Designing a minibinder against a cyanobacterial 5'-nucleotidase

A protein surface that mixes nonpolar, polar and charged groups poses a chemical problem: a partner must displace water from it while compensating for the hydrogen bonds that water supplied. One such site, formed from helices, strands and loops, lies on a 5'-nucleotidase from Cyanophyceae. Its partner here is a 76-residue minibinder.

The target sequence, possibly a single domain of the enzyme, is: MTVIAFDLDGTLSDPAVGITASINYALENLGAAQQTPESLTQYIGPPLDEIFSTLLKTENTAIIEQAISSYRERYFSIGYTENILYTGVRGVLSNLVQNGDRLYIATSKRTDIAKAVVEYLELQSYFVQVLGCGRKRQKHELLQEIIGKESAFALVMIGDRSHDMHAGRSVSATCIGVLWGYGSAAELKHSGAEILLQHPQEILGYLT

The starting binder is: MDPDYQRTVDAGYSLTEIERELEAELARLEAAYAATGHKSGKLHLQILMVRDVLRALREFMEEYVRQGGDPNASRR

Folding the sequences together gives this model.
Amino acid sequence: MTVIAFDLDGTLSDPAVGITASINYALENLGAAQQTPESLTQYIGPPLDEIFSTLLKTENTAIIEQAISSYRERYFSIGYTENILYTGVRGVLSNLVQNGDRLYIATSKRTDIAKAVVEYLELQSYFVQVLGCGRKRQKHELLQEIIGKESAFALVMIGDRSHDMHAGRSVSATCIGVLWGYGSAAELKHSGAEILLQHPQEILGYLT
Amino acid sequence: MDPDYQRTVDAGYSLTEIERELEAELARLEAAYAATGHKSGKLHLQILMVRDVLRALREFMEEYVRQGGDPNASRR
Repeated sequence: MTVIAFDLDGTLSDPAVGITASINYALENLGAAQQTPESLTQYIGPPLDEIFSTLLKTENTAIIEQAISSYRERYFSIGYTENILYTGVRGVLSNLVQNGDRLYIATSKRTDIAKAVVEYLELQSYFVQVLGCGRKRQKHELLQEIIGKESAFALVMIGDRSHDMHAGRSVSATCIGVLWGYGSAAELKHSGAEILLQHPQEILGYLT
Repeated sequence: MDPDYQRTVDAGYSLTEIERELEAELARLEAAYAATGHKSGKLHLQILMVRDVLRALREFMEEYVRQGGDPNASRR
């Protein structure tokens, strides 16, 4: 029995259409230039305030909060459904559960939206719990909560970006980086990935 | 993680006893992994997990000693 935490965006599902369209919705409402979806993929993962500070070239909190509010308007209405499960992920989750493993989601998304995505993708039955960041929590705190709930001294963290690896390392979790999402091999290695995988099915070769 | 290590932690052994049991398990896993020609993904991950747990335990023990704790004391 292994306790496993997964990131959501770029790990279980591809959120690119929903995220990039909601960024452009916010930019339009602020009168800023539209960006190509391809140029926006680097912003799949980082916190919204960093995204808009960079795109709007500002540290003005009122402008950044306006952009975030506009982004969330579209994301909460439709963007969360513009999300595609990666090929092979459902089969991996099913096999891990059947093996007796305990699966969690630990995501930077707000918990209510992460649950809406999980419900939309029909994944809720695989997971013990979906944990998201609120305004007051960091991703490593979600992993600490999982360790506490399971009374586990060992955790596997699976994610596609450096912040997933940093969170896992900070709680001494074993970190698996996945290359089918939005982080590069270099990013994942530098931030503490101990194993890099090319395809979701490879997870089973390590855990079963 | 090997269920026997979970039972060792639950039994209230001293921190140094837990460390020694984890070191022995790591040695067994490393030998088994080498015997496969370093080709078993499952053994590879198990080794990494034990190493991460040992690192965490040692960091905890260093702070525990710094605060006046005895890592050889039984926790039973």

All structures and binding effects described here are computed estimates that await experimental confirmation. Each design is made from, and compared with, the best binder so far, called the template. At the start, binder helix 3 lies across the site, while helix 1 meets target Phe153.

Upon the helix 3 mutations V53A and A56Q, the complex is predicted to form far less readily. Binder Val53 rests against target Phe153 and Ala154, whereas alanine only grazes Phe153. Binder Gln56 makes fuller contact with target Ser172 than alanine does. Lost nonpolar packing is a plausible cause, although the two effects cannot be separated. The template is unchanged.

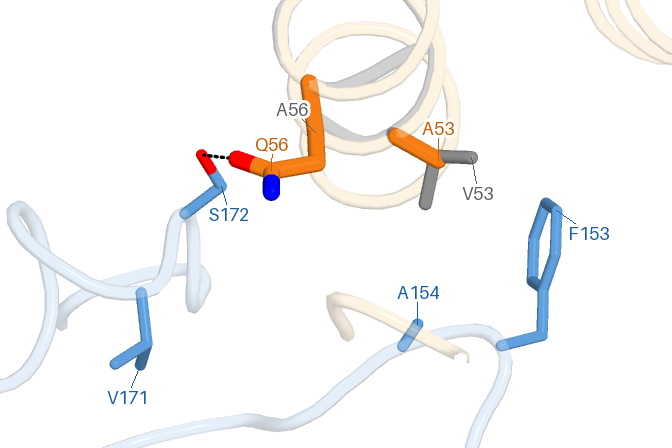
V53A and A56Q near target Phe153, Ala154 and Ser172, with old side chains gray, new ones orange and target residues blue. Dashes in these pictures mark polar contacts in a single prediction; the text follows the consensus of the predictions, so the two can differ.

Introducing M49D and A56D within helix 3 is predicted to disfavor binding strongly. Binder Met49 originally covers target Val156 and Thr174, and Ala56 brushes target Ser172. The mutant docks differently, its Asp49 and Asp56 hydrogen-bonding to target Thr87 and His199, respectively. Two carboxylates may be too costly to bury in the original arrangement, and neither is kept.

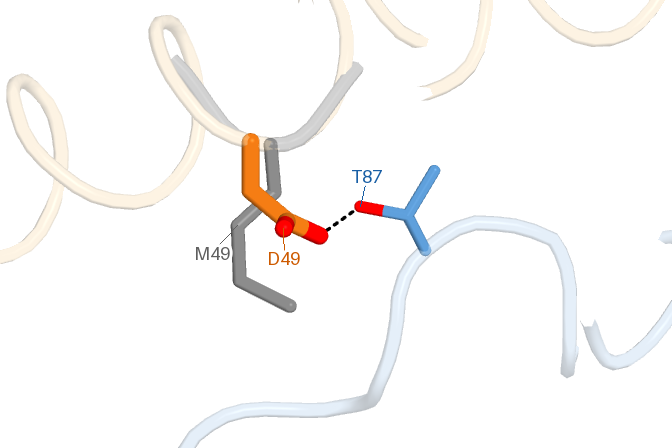
M49D beside target Thr87, with the old binder superimposed on the new pose.

For D52R, also in helix 3, the computed consequence is a large loss in complex formation. Binder Asp52 hydrogen-bonds to target Thr174 near the like charge of target Glu194. A positive charge might seem attractive there, but the mutant cannot be placed reliably and is dropped. Arginine may be too long for the space.

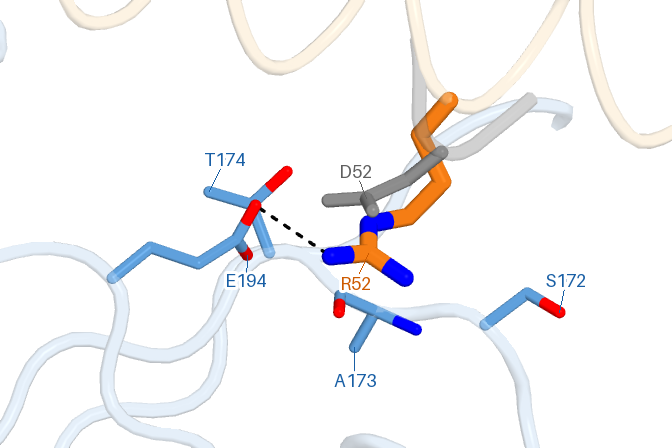
D52R with target Thr174 and Glu194.

With D52H, the complex is expected to form less readily. Histidine lies against target Thr174 and Glu194, exchanging aspartate's hydrogen bond to the former for one to the latter. Binder Met49 loses contact with target Thr174 while binder Leu45 and Leu48 gain it, suggesting that the ring disturbs nearby packing. The template stands.

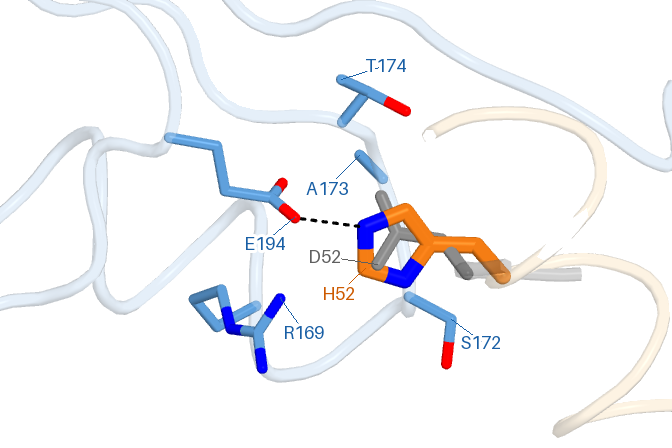
D52H among target Arg169, Thr174 and Glu194.

D4R within helix 1 is predicted to favor binding. Binder Asp4 has no lasting partner, but arginine lies against target Ile147 and Phe153 and hydrogen-bonds to the Phe153 backbone. Its hydrocarbon stem and hydrogen-donating tip appear to suit this mixed surface, outweighing a lost contact between binder Val9 and target Phe153. This design becomes the template.

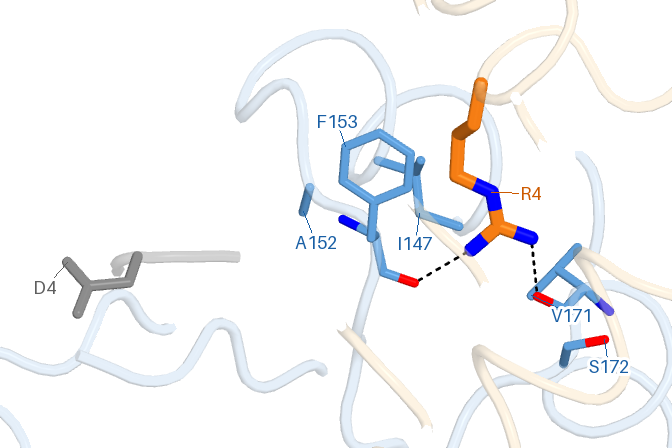
D4R near target Ile147 and Phe153, with the old binder superimposed on the new pose.

For L45I in helix 3, the modelled result is essentially no difference in binding. Binder Leu45 contacts target Ile195, Tyr206 and Leu207, and isoleucine adds target Thr174 and Ile176. However, the backbone hydrogen bond between binder Lys42 and target Gly205 disappears. The changes may offset each other, and leucine stays.

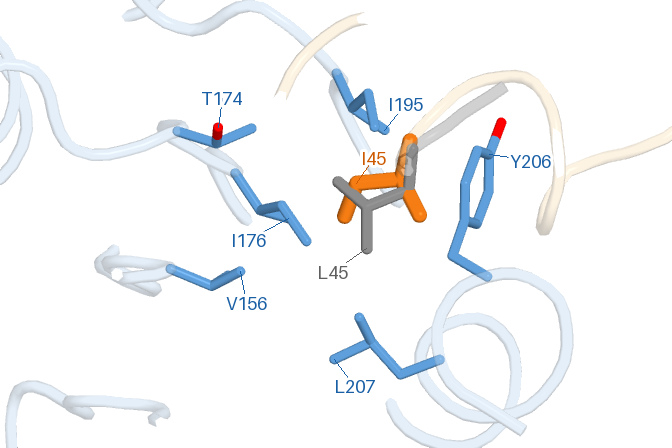
L45I among target Thr174, Ile176, Ile195, Tyr206 and Leu207.

Upon M49E, the complex is predicted to form far less readily. Methionine's packing against target Val156 and Thr174 gives way to an uncertain docking. Both acidic replacements tried here occur in poor designs, suggesting that this patch cannot compensate for a buried charge. Methionine is retained.

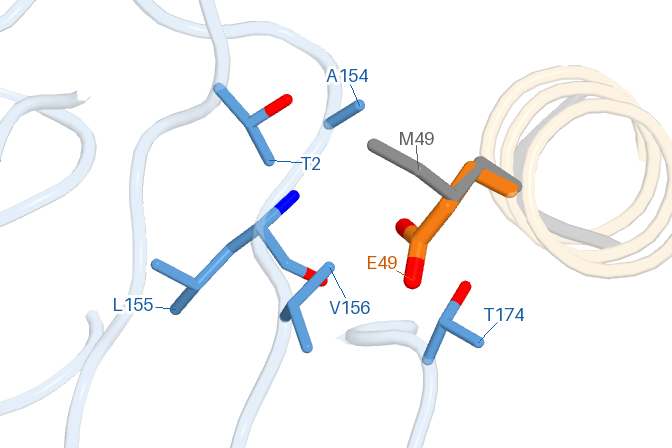
M49E near target Val156 and Thr174, with the variant overlaid on the earlier pose.

L45F within the binding region strongly disfavors predicted binding. Phenylalanine keeps leucine's partners and adds target Val156, Thr174 and Ile176. Helix 1 makes new contacts, and the backbone bond to target Gly205 is lost. Since isoleucine loses that bond without penalty, the likelier problem is a bulky ring shifting the binder. More contact need not mean a better fit, and the mutation is discarded.

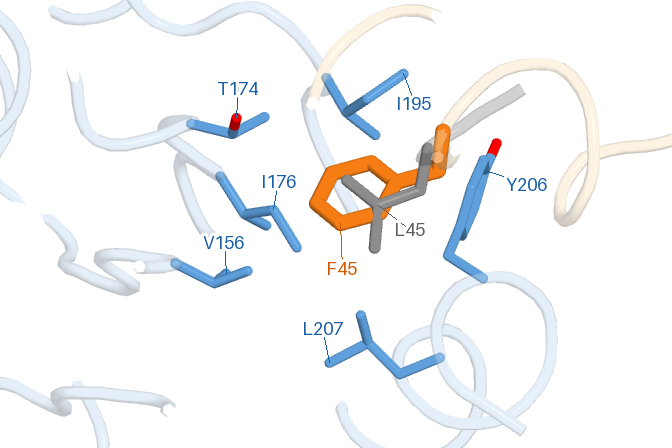
L45F among target Val156, Ile176, Ile195, Tyr206 and Leu207.

For K42I in helix 3, the computed consequence is a large loss of binding. Binder Lys42 touches target Thr208 besides bonding to target Gly205, whereas the mutant has no dependable placement. Isoleucine could make the same backbone bond, so the contacts do not fully explain the result. Lysine remains.

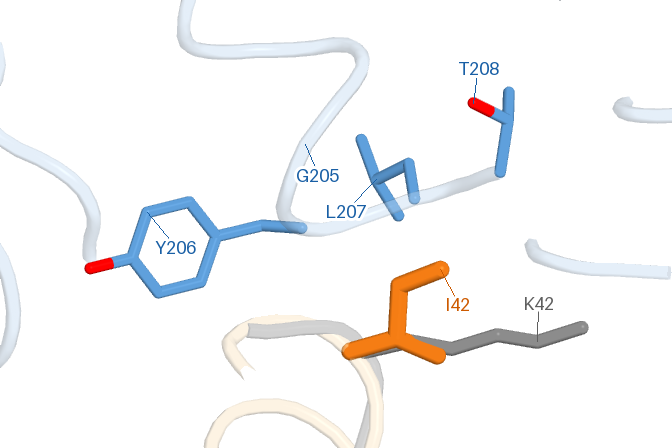
K42I near target Gly205 and Thr208, with the variant overlaid on the earlier pose.

With T8V in helix 1 and D52N in helix 3, the complex is expected to form more readily. Binder Val8 packs against target Phe153, which threonine only skims. Binder Asn52 gives up aspartate's salt bridge to target Arg169 but hydrogen-bonds to target Arg169, Thr174 and Glu194. Better nonpolar coverage and relief of charge repulsion may each contribute. Both mutations join D4R in the template.

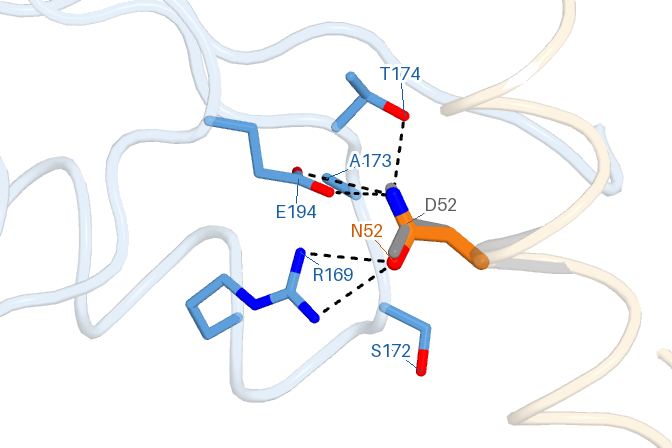
D52N with target Arg169, Thr174 and Glu194.

Combining R4S and N52L is predicted to disfavor binding strongly. Binder Ser4 scarcely reaches target Ile147 and Phe153, and it lacks the hydrogen bonds that arginine now makes to the target backbone at Phe153 and Val171. Binder Leu52 touches target Thr174 but cannot replace asparagine's hydrogen bonds. Either loss could matter, and the template is unchanged.

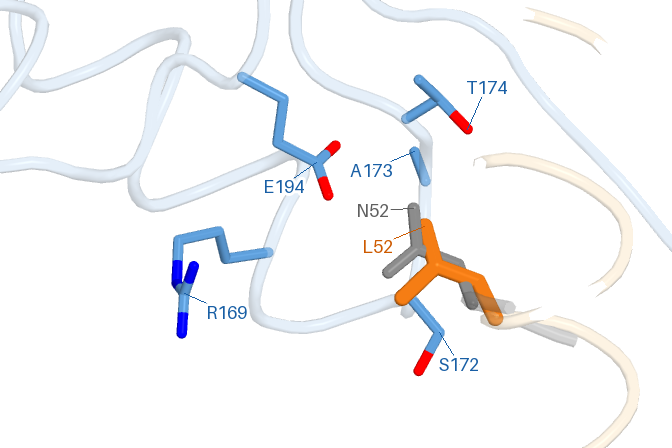
N52L with target Arg169, Thr174 and Glu194.

For R55W in helix 3, the modelled outcome is little difference in complex formation. Binder Arg55 sits near the like charge of target Arg169, while tryptophan merely brushes target Ser172. The repulsion is perhaps too weak to matter, and arginine stays.

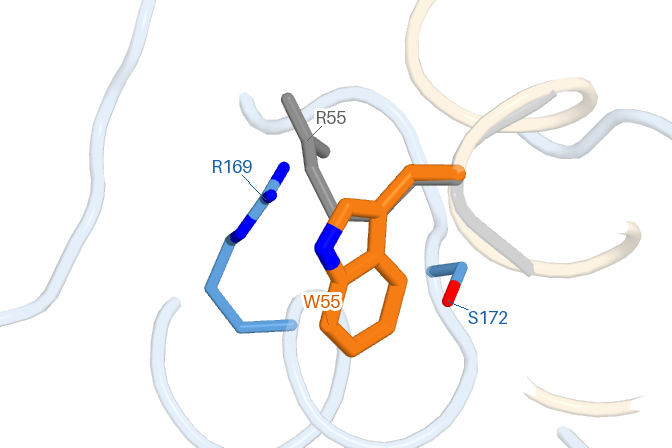
R55W beside target Arg169 and Ser172.

Upon L48H and N52L in helix 3, the complex is predicted to form far less readily. In the template, binder Leu48 covers target Thr174 and Ile195, next to the hydrogen bonds of binder Asn52. The mutant finds no convincing docking and is set aside. Reversing the polar and nonpolar character of these positions may mismatch both.

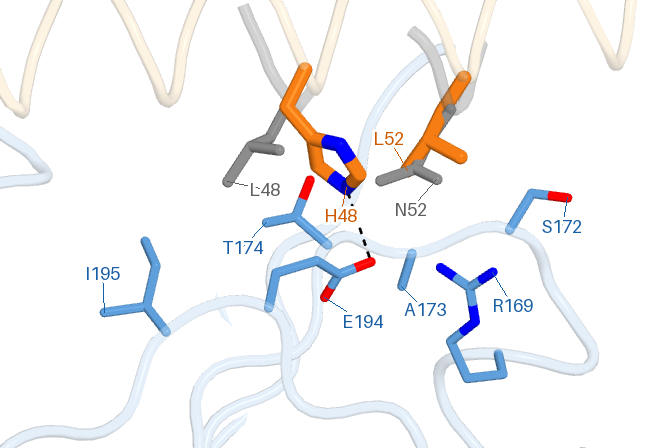
L48H and N52L with target Arg169, Thr174, Glu194 and Ile195.

R4K together with L48A is expected to disfavor binding. Binder Lys4 contacts target Ala152 and Phe153 but lacks arginine's backbone hydrogen bonds, despite having the same charge. Binder Ala48 no longer reaches target Ile195 and only grazes target Thr174. The cost may come from either position, and neither mutation is kept.

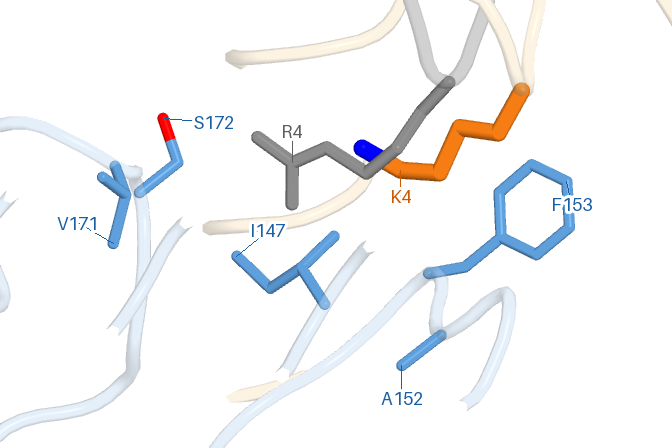
R4K near target Ile147, Ala152, Phe153 and Val171.

For K42E with N52Y, the computed consequence is a large loss of binding. The template's hydrogen bonds at both positions give way to a complex with no well-defined arrangement. Tyrosine may crowd the polar site around target Thr174, although the charge reversal at binder position 42 could also be responsible. The template stands.

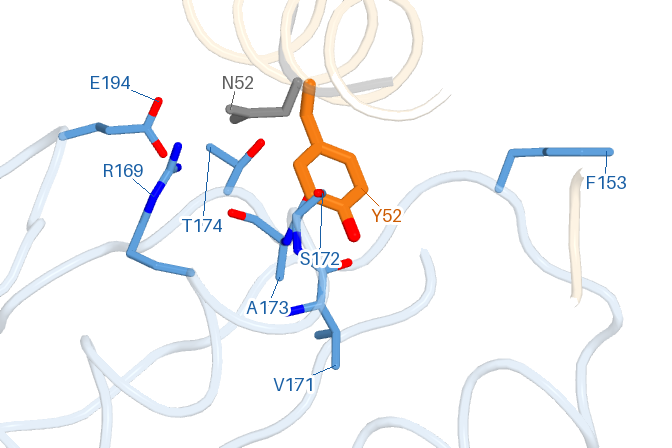
N52Y near target Arg169, Thr174 and Glu194, with the variant overlaid on the earlier pose.

With R4L and Y5R in helix 1, the complex is predicted to form less readily. Binder Leu4 keeps none of arginine's steady contacts. Binder Arg5 lies against target Phe153, as tyrosine does, and adds a hydrogen bond to the backbone of target Ser151. An arginine one position along apparently cannot stand in for the original, and the pair is dropped.

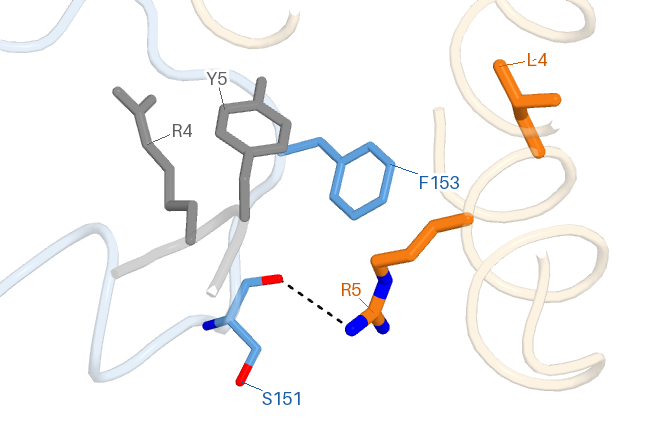
R4L and Y5R near target Ser151 and Phe153, with the old binder superimposed on the new pose.

V8L in helix 1 and V50T in helix 3 have a roughly neutral influence on predicted binding. Binder Leu8 covers target Phe153 as valine does, and binder position 50 has no persistent target contact in either form. The interface chemistry seems largely preserved, and the template is retained.

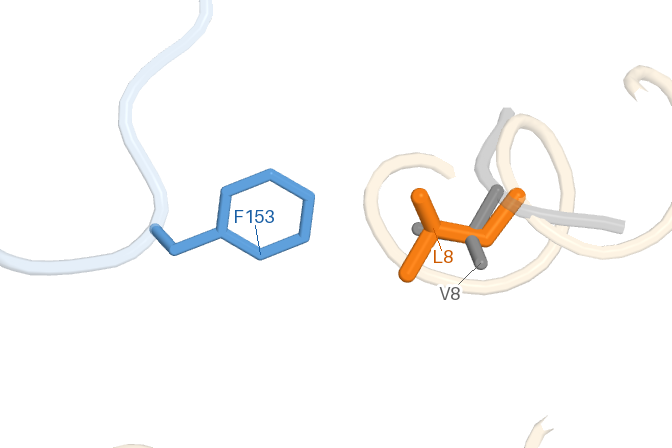
V8L beside target Phe153.

The best design overall carries D4R, T8V and D52N. It is predicted to bind far better than the starting binder, and its interface is modelled with confidence.

Its sequence is: MDPRYQRVVDAGYSLTEIERELEAELARLEAAYAATGHKSGKLHLQILMVRNVLRALREFMEEYVRQGGDPNASRR

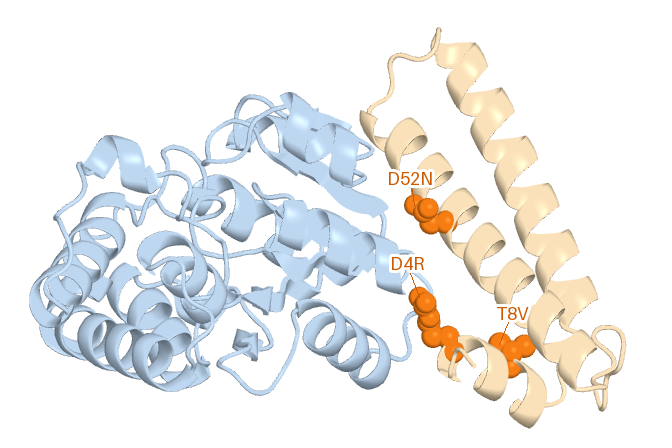
The whole final complex, with the target pale blue, the binder pale orange and side chains that differ from the start as orange spheres.

The predictions favor a binder that surrounds target Phe153 with aromatic and aliphatic side chains: Tyr5, Val53 and valine or leucine at position 8. They also favor arginine at binder position 4, where it both packs and hydrogen-bonds to the target backbone. Along helix 3, they prefer leucine or isoleucine at 45, Leu48 and Met49, which together cover target Val156, Thr174, Ile195, Tyr206 and Leu207. Binder Lys42 is best retained, and position 52 appears to suit a small, neutral polar residue, with asparagine linking target Arg169, Thr174 and Glu194.

The predictions argue against an aromatic ring at binder position 45, negative charge at 49 and large side chains at 52. On the less direct evidence of paired mutations, they also discourage leucine at 52, histidine at 48 and shortening 48 or 53 to alanine.